The target was a bacterial O-methyltransferase.

Target sequence: MVNLLEAAKFTVYRTPVLNRLMSPQYPYKLDPGELCAMVGFIDATRGTGAAVVEIGVAQGDTSVFLLEHLKTTGDDRTVHLFDTFAGFTETSLDHEVQARGKKRTELDKFRYGDEARFNANLRRLGYSRFQVHSGDAAEFDWPSLGPLGAVILDIDLYQPTIEILEVIFPRLVPGGGIVLDDCLPDTPWDGSLQAYEEFIQDHALPFERAGHKGAVVRAPE

Starting binder sequence: MTYEEYKVEHDKAEQNVIDARVAVLESLDDGEELERALITLNDNEWVFSMLGMRLAVMEYQEEQK

Predicted starting complex, target first:
Amino acid sequence: MVNLLEAAKFTVYRTPVLNRLMSPQYPYKLDPGELCAMVGFIDATRGTGAAVVEIGVAQGDTSVFLLEHLKTTGDDRTVHLFDTFAGFTETSLDHEVQARGKKRTELDKFRYGDEARFNANLRRLGYSRFQVHSGDAAEFDWPSLGPLGAVILDIDLYQPTIEILEVIFPRLVPGGGIVLDDCLPDTPWDGSLQAYEEFIQDHALPFERAGHKGAVVRAPE
Amino acid sequence: MTYEEYKVEHDKAEQNVIDARVAVLESLDDGEELERALITLNDNEWVFSMLGMRLAVMEYQEEQK
């Protein structure tokens, strides 16, 4: 039996005009400019066989977008999806606290479920051209994927972001690139910005925005 | 698909999320029914989010012209 609070919610949901007040908000957090840049790298490297990669998949919203884009454009590449599925590593959190002055309570993050559930959810929606990789992406055997065409990197913390950038950048094909999220200063997640700025300085690359809060690293010519 | 066709699908997906939320509320006293309703809600939210993202990218691309 539904309690009085739930009964009130039923009334709102069942009343045609009132249920619009419960309409879902646009849940997407990545900037359209970031997604546009990612689509650009995917499209430019189609036919090369270079891998399409998302690092930091969270609940899978971006993963579904990417899979649908490849499906509707006739791109038969496999999308490689990386997440720890266990939140941030202790090493990465310790670095944020010890070296970057963050409070651990600012960085307590939600677990995003497990790998098996994530995989099942994508398959239930009809997607099959993907492979899920659980664990620390910096420790992954990147040579096993061959060349990289399009990578979206959404890790939020400095140490994993810089480590991953260093290992994936040399594998980009011409026309390919990396899109980074959360490259704005003075946020809990500005470790991505620090990693990006240090990386482009060390490699003599230009600063390039993607949308409002994202950034881009392009493959060398 | 055209922008207008995605707009129609996005509107349908919005209603599907609303309907899935109602189904969750109607299932609170049956654990198996509740679990199924939550899965359906999650799937509908993903489709809604994906269609919203496609519309947003198309709007962004048009603004860049």

All structures and changes in binding described here were computational predictions, and none was checked by experiment.

## Trial 1: positions 25 and 54

Mutating leucine 25 to asparagine and arginine 54 to lysine was predicted to weaken binding greatly. Leu25, in the binder's first helix, had rested against the target's Phe10 and Tyr13, and Arg54, in the second, against its Phe65. The variant had no reliable placement on the target. Either side chain might have lost useful packing against aromatic rings, and the starting design remained the running best.

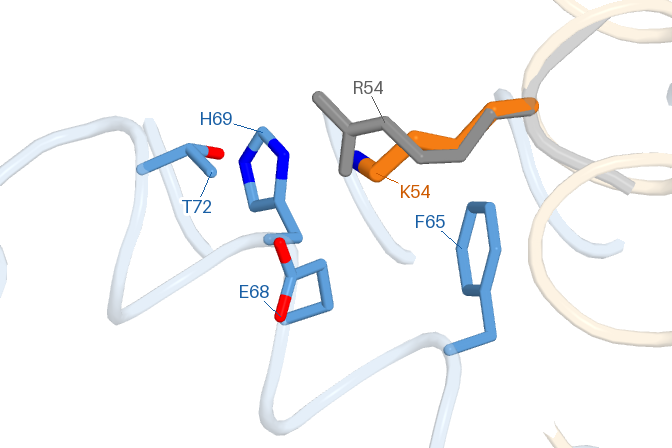
Arginine 54 to lysine, overlaid on the earlier pose near target Phe65, Glu68 and His69, with the old side chain gray, the new one orange and target residues blue. Only one of the repeated predictions is pictured each time, with dashes for its possible hydrogen bonds; the text goes by what most predictions agree on, which may be fewer bonds.

## Trial 2: positions 14 and 53

Carrying glutamate 14 to isoleucine and methionine 53 to glutamate, the binder was severely impaired in predicted binding. Glu14 had touched the target's Pro24, while Met53 lay among its Tyr28, Leu35, Asp61 and Phe65. No convincing complex emerged. Burying a carboxylate among hydrophobic residues and beside an aspartate was a plausible cause, although neither mutation was tested alone.

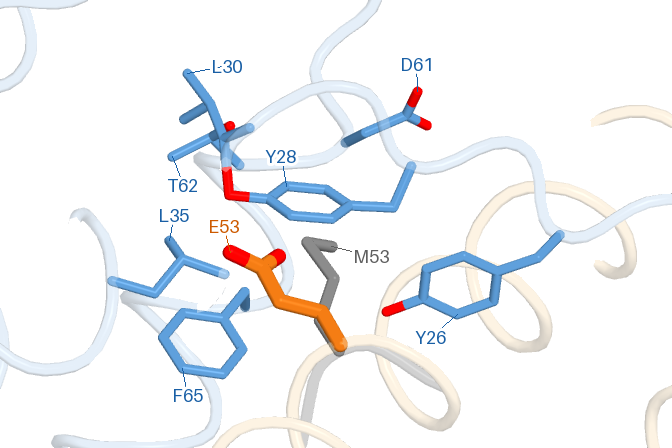
Methionine 53 to glutamate, overlaid on the earlier pose near target Tyr28, Leu35, Asp61 and Phe65.

## Trial 3: position 45

Benchmarked against the running best, the glutamate 45 to glutamine variant ranked far lower for predicted binding. Glu45, in the second helix, had made no persistent contact with the target, yet replacing its carboxylate with an amide left the binder's placement uncertain. The contacts did not explain this result.

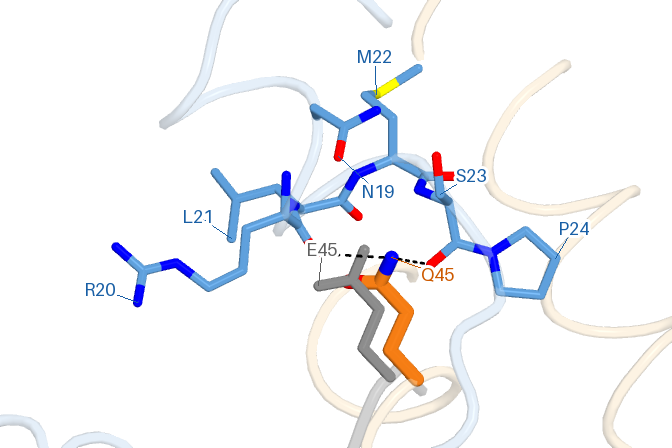
Glutamate 45 to glutamine, with target residues Asn19 through Pro24.

## Trial 4: position 60

Incorporating tyrosine 60 to serine sharply reduced predicted affinity. Near the end of the second helix, Tyr60 had covered the target's Pro32, Gly33 and Cys36, and without it no dependable pose was found. Such small residues offer a surface on which a ring can lie, and serine was probably too short to cover it.

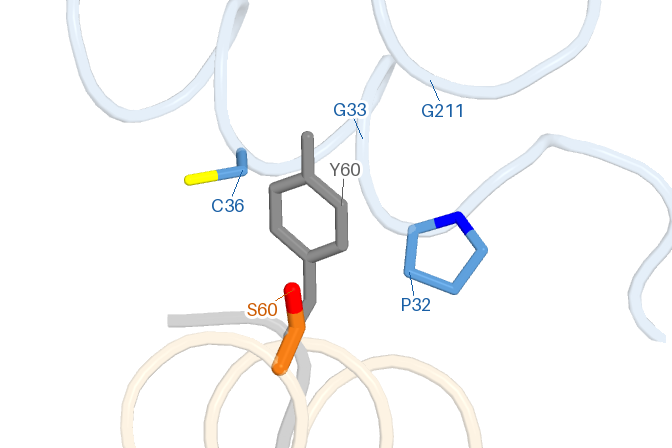
Tyrosine 60 to serine, overlaid on the earlier pose near target Pro32, Gly33 and Cys36.

## Trial 5: position 25

On its own, leucine 25 to asparagine was expected to weaken binding greatly. Again the binder could not be placed reliably, presumably because a polar amide was a poor substitute for leucine against the target's Phe10 and Tyr13. This mutation was therefore sufficient to account for trial 1, leaving the effect of lysine 54 unknown.

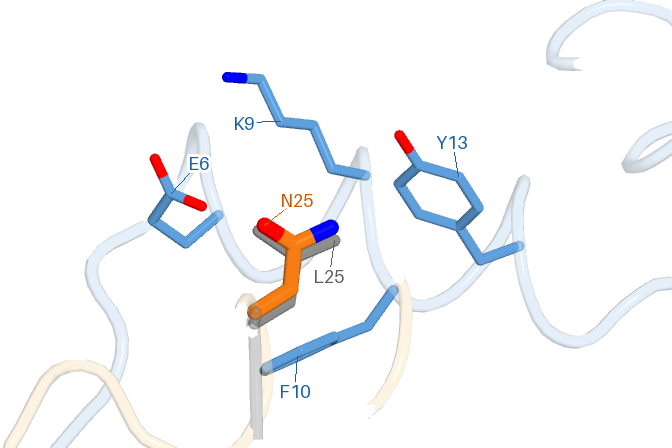
Leucine 25 to asparagine, overlaid on the earlier pose near target Phe10 and Tyr13.

## Trial 6: position 56

Carrying alanine 56 to aspartate, the binder improved on the running best in predicted binding. Ala56, in the second helix, had touched only the target's Pro32. Aspartate kept that contact and formed a salt bridge with Lys29, in a target loop, which probably supplied the gain. The binder's His10 also acquired a hydrogen bond to target Tyr26, and its Met50 met target Phe65. This variant became the running best.

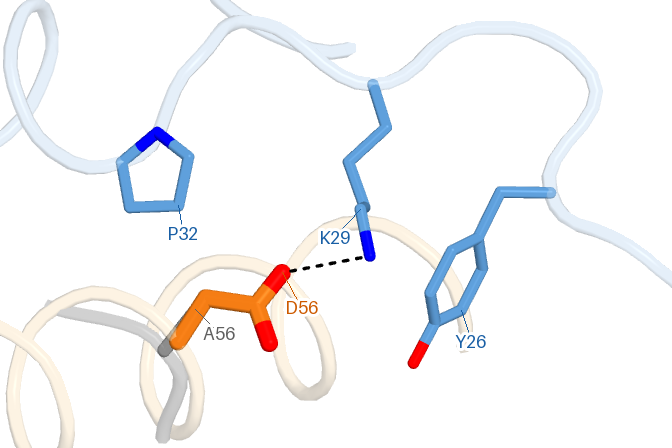
Alanine 56 to aspartate, with target Tyr26, Lys29 and Pro32.

## Trial 7: positions 22 and 60

The variant combining valine 22 to leucine with tyrosine 60 to alanine ranked far below the running best for predicted binding. Val22 had lain against the target's Tyr13, and Tyr60 over its Pro32, Gly33 and Cys36; the variant yielded no trustworthy pose. Loss of the ring was the likelier cause, given trial 4, but the bulkier leucine could also have contributed.

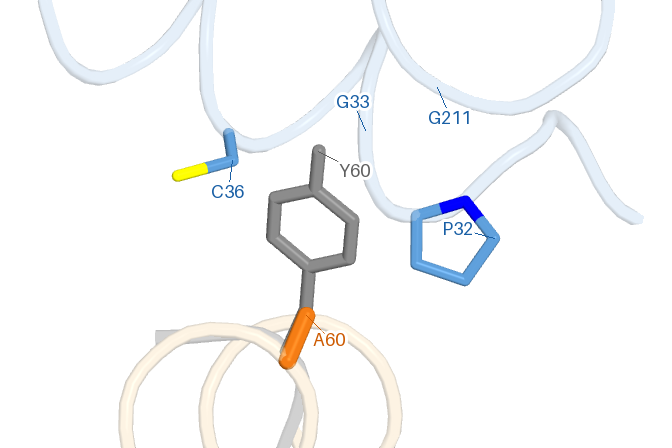
Tyrosine 60 to alanine, overlaid on the earlier pose near target Pro32, Gly33 and Cys36.

## Trial 8: positions 21 and 49

Incorporating arginine 21 to isoleucine and serine 49 to isoleucine raised predicted affinity. Arg21 had leaned on the target's Tyr13 and Pro24, whereas Ile21 made no lasting contact. Ser49 had hydrogen-bonded to the backbone of target Tyr28, whereas Ile49 only grazed Pro27 and Tyr28.

The pose also shifted. In the first helix, His10 lost its bond to target Tyr26, and Glu14 and Ile18 left target Pro24. In the second, Met53 gained packing and Asp56 a hydrogen bond, both with target Tyr28. The benefit may have come from this reseating, though neither mutation could be credited separately. Both were carried forward.

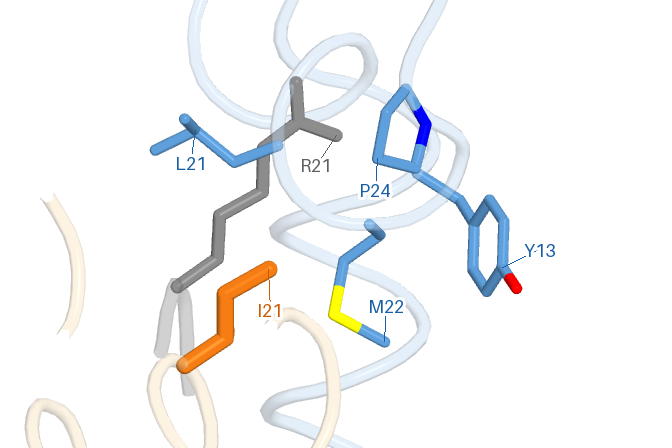
Arginine 21 to isoleucine, with target Tyr13, Leu21, Met22 and Pro24.

## Trial 9: position 45

In this new background, glutamate 45 to glutamine was predicted to leave binding essentially unchanged. Glu45 had no stable partner, while Gln45 lay against the target's Arg14, and the binder's Arg54 reached target His69. These additions brought no evident benefit, and the mutation was not kept. The contrast with trial 3 suggested that its effect depended on the surrounding design.

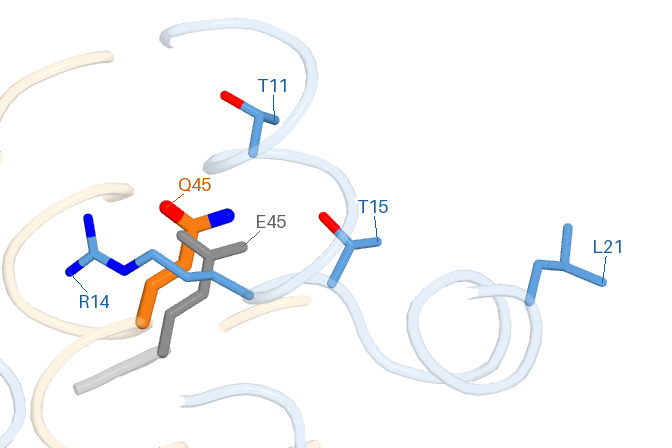
Glutamate 45 to glutamine, with target Thr11, Arg14, Thr15 and Leu21.

## Trial 10: position 17

Carrying valine 17 to proline, the binder was heavily impaired in predicted binding. The binder's Val17 no longer touched the target consistently, so lost contacts could not explain why the variant lacked a credible pose. Proline cannot donate a backbone hydrogen bond, and it probably disturbed the first helix.

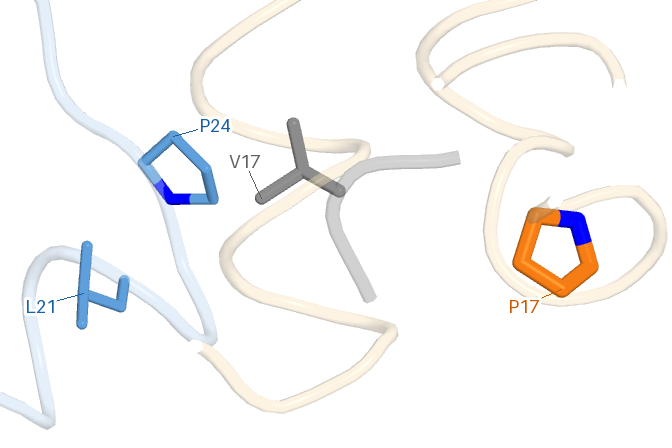
Valine 17 to proline, overlaid on the earlier pose near target Leu21 and Pro24.

## Trial 11: position 46

Benchmarked against the running best, the tryptophan 46 to tyrosine variant ranked higher for predicted binding. Trp46, in the second helix, had packed against the target's Gln59, Gly60, Val64 and Leu125. Tyrosine retained all but Gly60, added Asp61 and Asn121, and hydrogen-bonded to Asn121 and the backbone of Gln59. A smaller ring with a hydroxyl appeared to suit this partly polar site.

As the pose shifted, the binder's Asn42 also bonded to target Asn121 and its Ile49 settled against target Asp61, while Met53 and Asp56 lost target Tyr28. The variant became the running best.

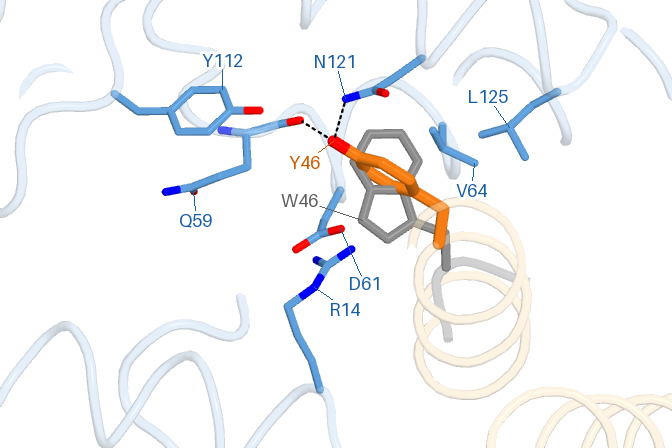
Tryptophan 46 to tyrosine, with target Gln59, Asp61, Val64, Asn121 and Leu125.

## Trial 12: position 14

Incorporating glutamate 14 to valine did not appreciably alter predicted affinity. Glu14 had only brushed the target's Pro16, and valine sat more fully against it. This small hydrophobic contact apparently added little, and the running best was retained.

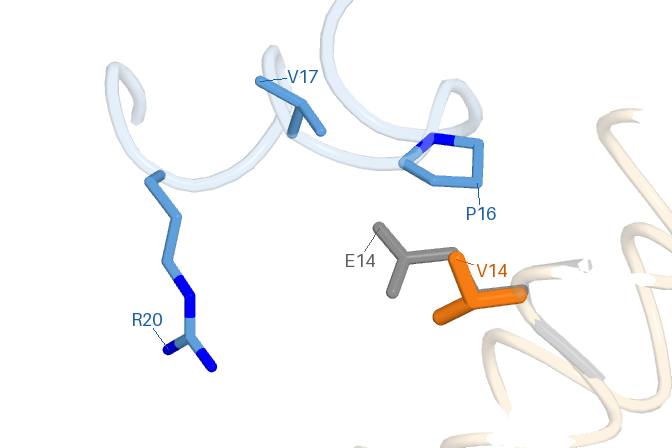
Glutamate 14 to valine, with target Pro16, Val17 and Arg20.

## Trial 13: position 18

Isoleucine 18 to leucine was expected to leave binding about the same. Neither side chain engaged the target steadily from this first-helix position, so exchanging one hydrophobic isomer for another probably had little to affect. Isoleucine was kept.

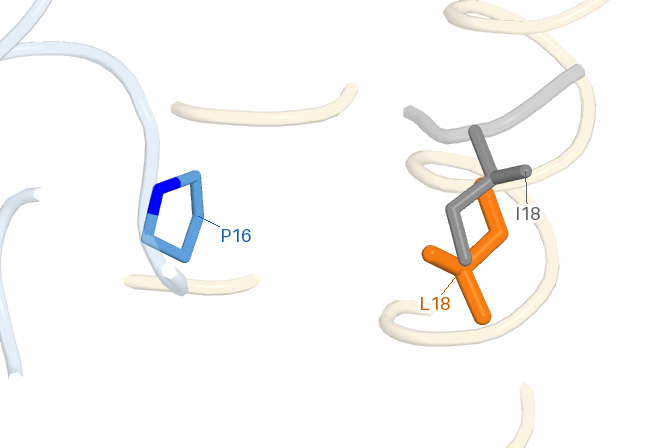
Isoleucine 18 to leucine, with target Pro16.

## Trial 14: position 45

Carrying glutamate 45 to glutamine, the binder roughly matched the running best in predicted binding. By now Glu45 formed a salt bridge with the target's Arg14. Glutamine gave up that bridge but still lay against the arginine and hydrogen-bonded to its backbone. Either the exchange was even or the bridge contributed little, and the mutation was not adopted.

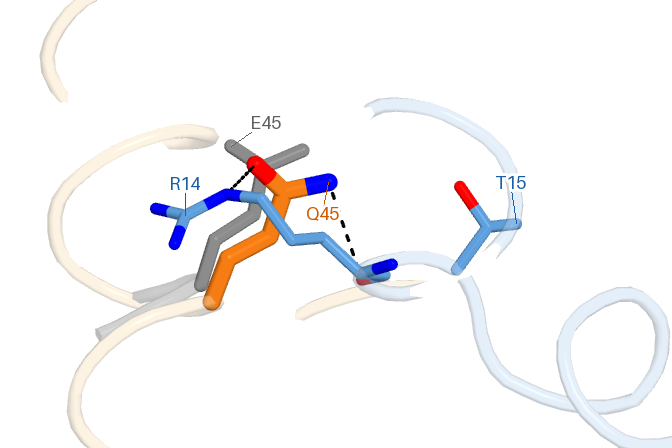
Glutamate 45 to glutamine, with target Arg14 and Thr15.

## Trial 15: positions 14 and 45

The variant with glutamate 14 to asparagine and glutamate 45 to aspartate ranked about level with the running best for predicted binding. Asn14 lost the light contact with target Pro16, and the shorter Asp45 no longer held target Arg14. Since the bridge disappeared without a replacement, it was probably dispensable. Neither mutation was carried forward.

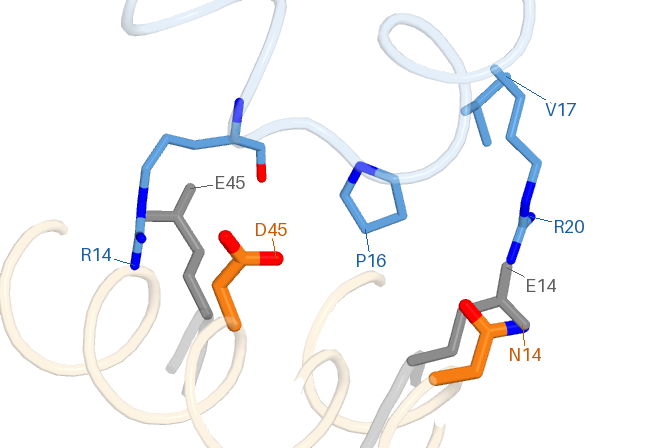
Glutamate 14 to asparagine and glutamate 45 to aspartate, with target Arg14, Pro16, Val17 and Arg20.

## Trial 16: positions 50 and 56

Incorporating methionine 50 to glutamate and aspartate 56 to asparagine greatly reduced predicted affinity. Met50 had lain across the target's Val64, Phe65 and Glu68, and Asp56 had paired with its Lys29. The variant could not be positioned with confidence. Glutamate would bring a negative charge to a hydrophobic patch beside Glu68, and asparagine would forfeit the salt bridge; either or both may have been responsible.

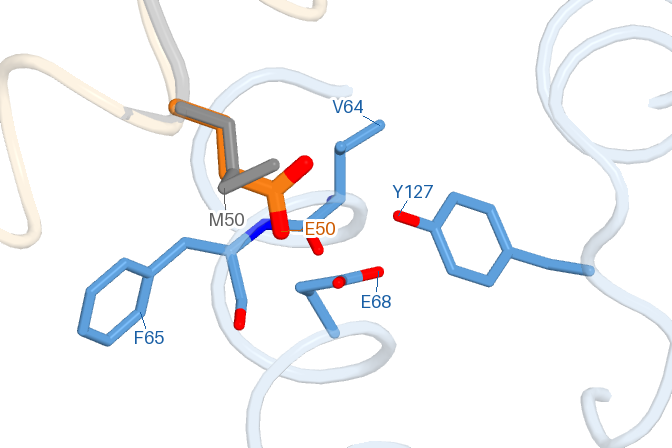
Methionine 50 to glutamate, overlaid on the earlier pose near target Val64, Phe65 and Glu68.

## Trial 17: position 18

Isoleucine 18 to methionine was predicted to make little difference to binding. The longer side chain reached the target's Val17, where isoleucine had made no steady contact. As at position 14, extra packing from the first helix seemed to count for little, and the running best stood.

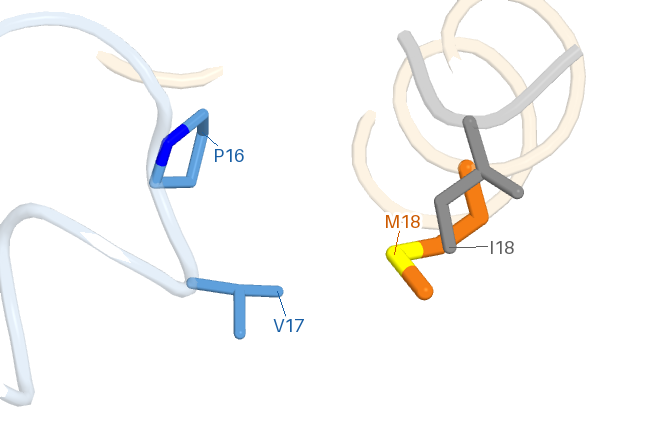
Isoleucine 18 to methionine, with target Pro16 and Val17.

## Trial 18: position 60

Carrying tyrosine 60 to serine, the binder fell far short of the running best in predicted binding. Tyr60 had covered the target's Pro32, Gly33, Cys36 and Gly211, and its removal again left no reliable pose. The gains made elsewhere apparently could not compensate for losing this ring.

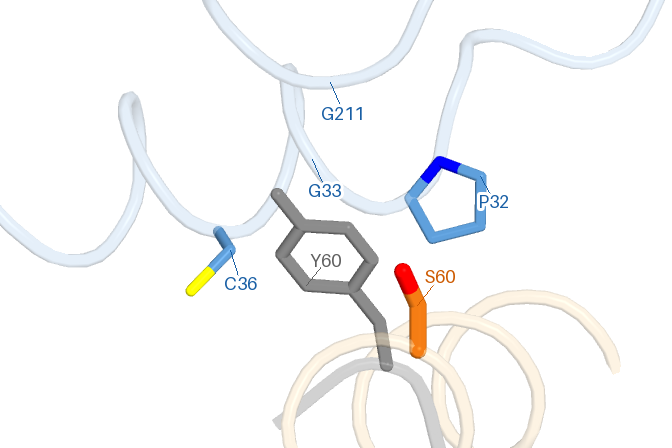
Tyrosine 60 to serine, overlaid on the earlier pose near target Pro32, Gly33, Cys36 and Gly211.

## What the predictions favored

The best design overall came from trial 11 and carried alanine 56 to aspartate, arginine 21 to isoleucine, serine 49 to isoleucine and tryptophan 46 to tyrosine. Its predicted binding far exceeded that of the starting design, and its interface was modelled with confidence.

Final binder sequence: MTYEEYKVEHDKAEQNVIDAIVAVLESLDDGEELERALITLNDNEYVFIMLGMRLDVMEYQEEQK

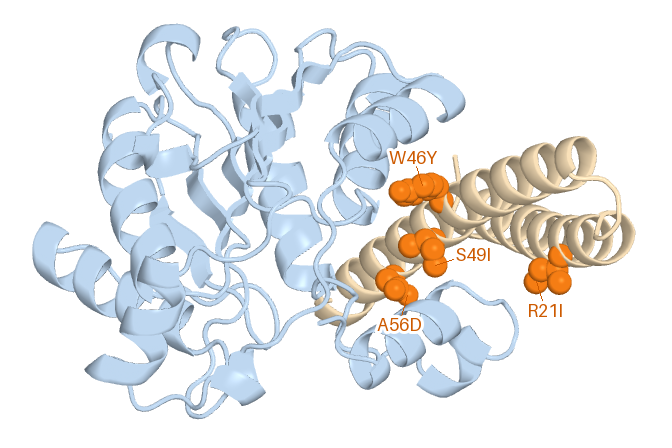
The final complex, with the target pale blue, the binder pale orange and side chains differing from the start shown as orange spheres.

The binder's second helix carried this interface. The predictions favored tyrosine at position 46, bonding to the target's Gln59 and Asn121; aspartate at 56, facing its Lys29; and a large ring at 60, over its Pro32, Gly33 and Cys36. Between them, the binder's Met50, Met53 and Val57 formed a hydrophobic face around target Phe65, although Val57 was never varied. The isoleucines at 21 and 49 were supported only as a pair. Binder positions 14, 18 and 45 tolerated the substitutions tried in the later designs.

The predictions argued against small side chains at binder position 60, proline within the first helix and, at least in the starting pose, asparagine in place of Leu25. Negative charge appeared useful opposite the target's Lys29 but best avoided at binder positions 50 and 53, a caution that rested on paired mutations alone.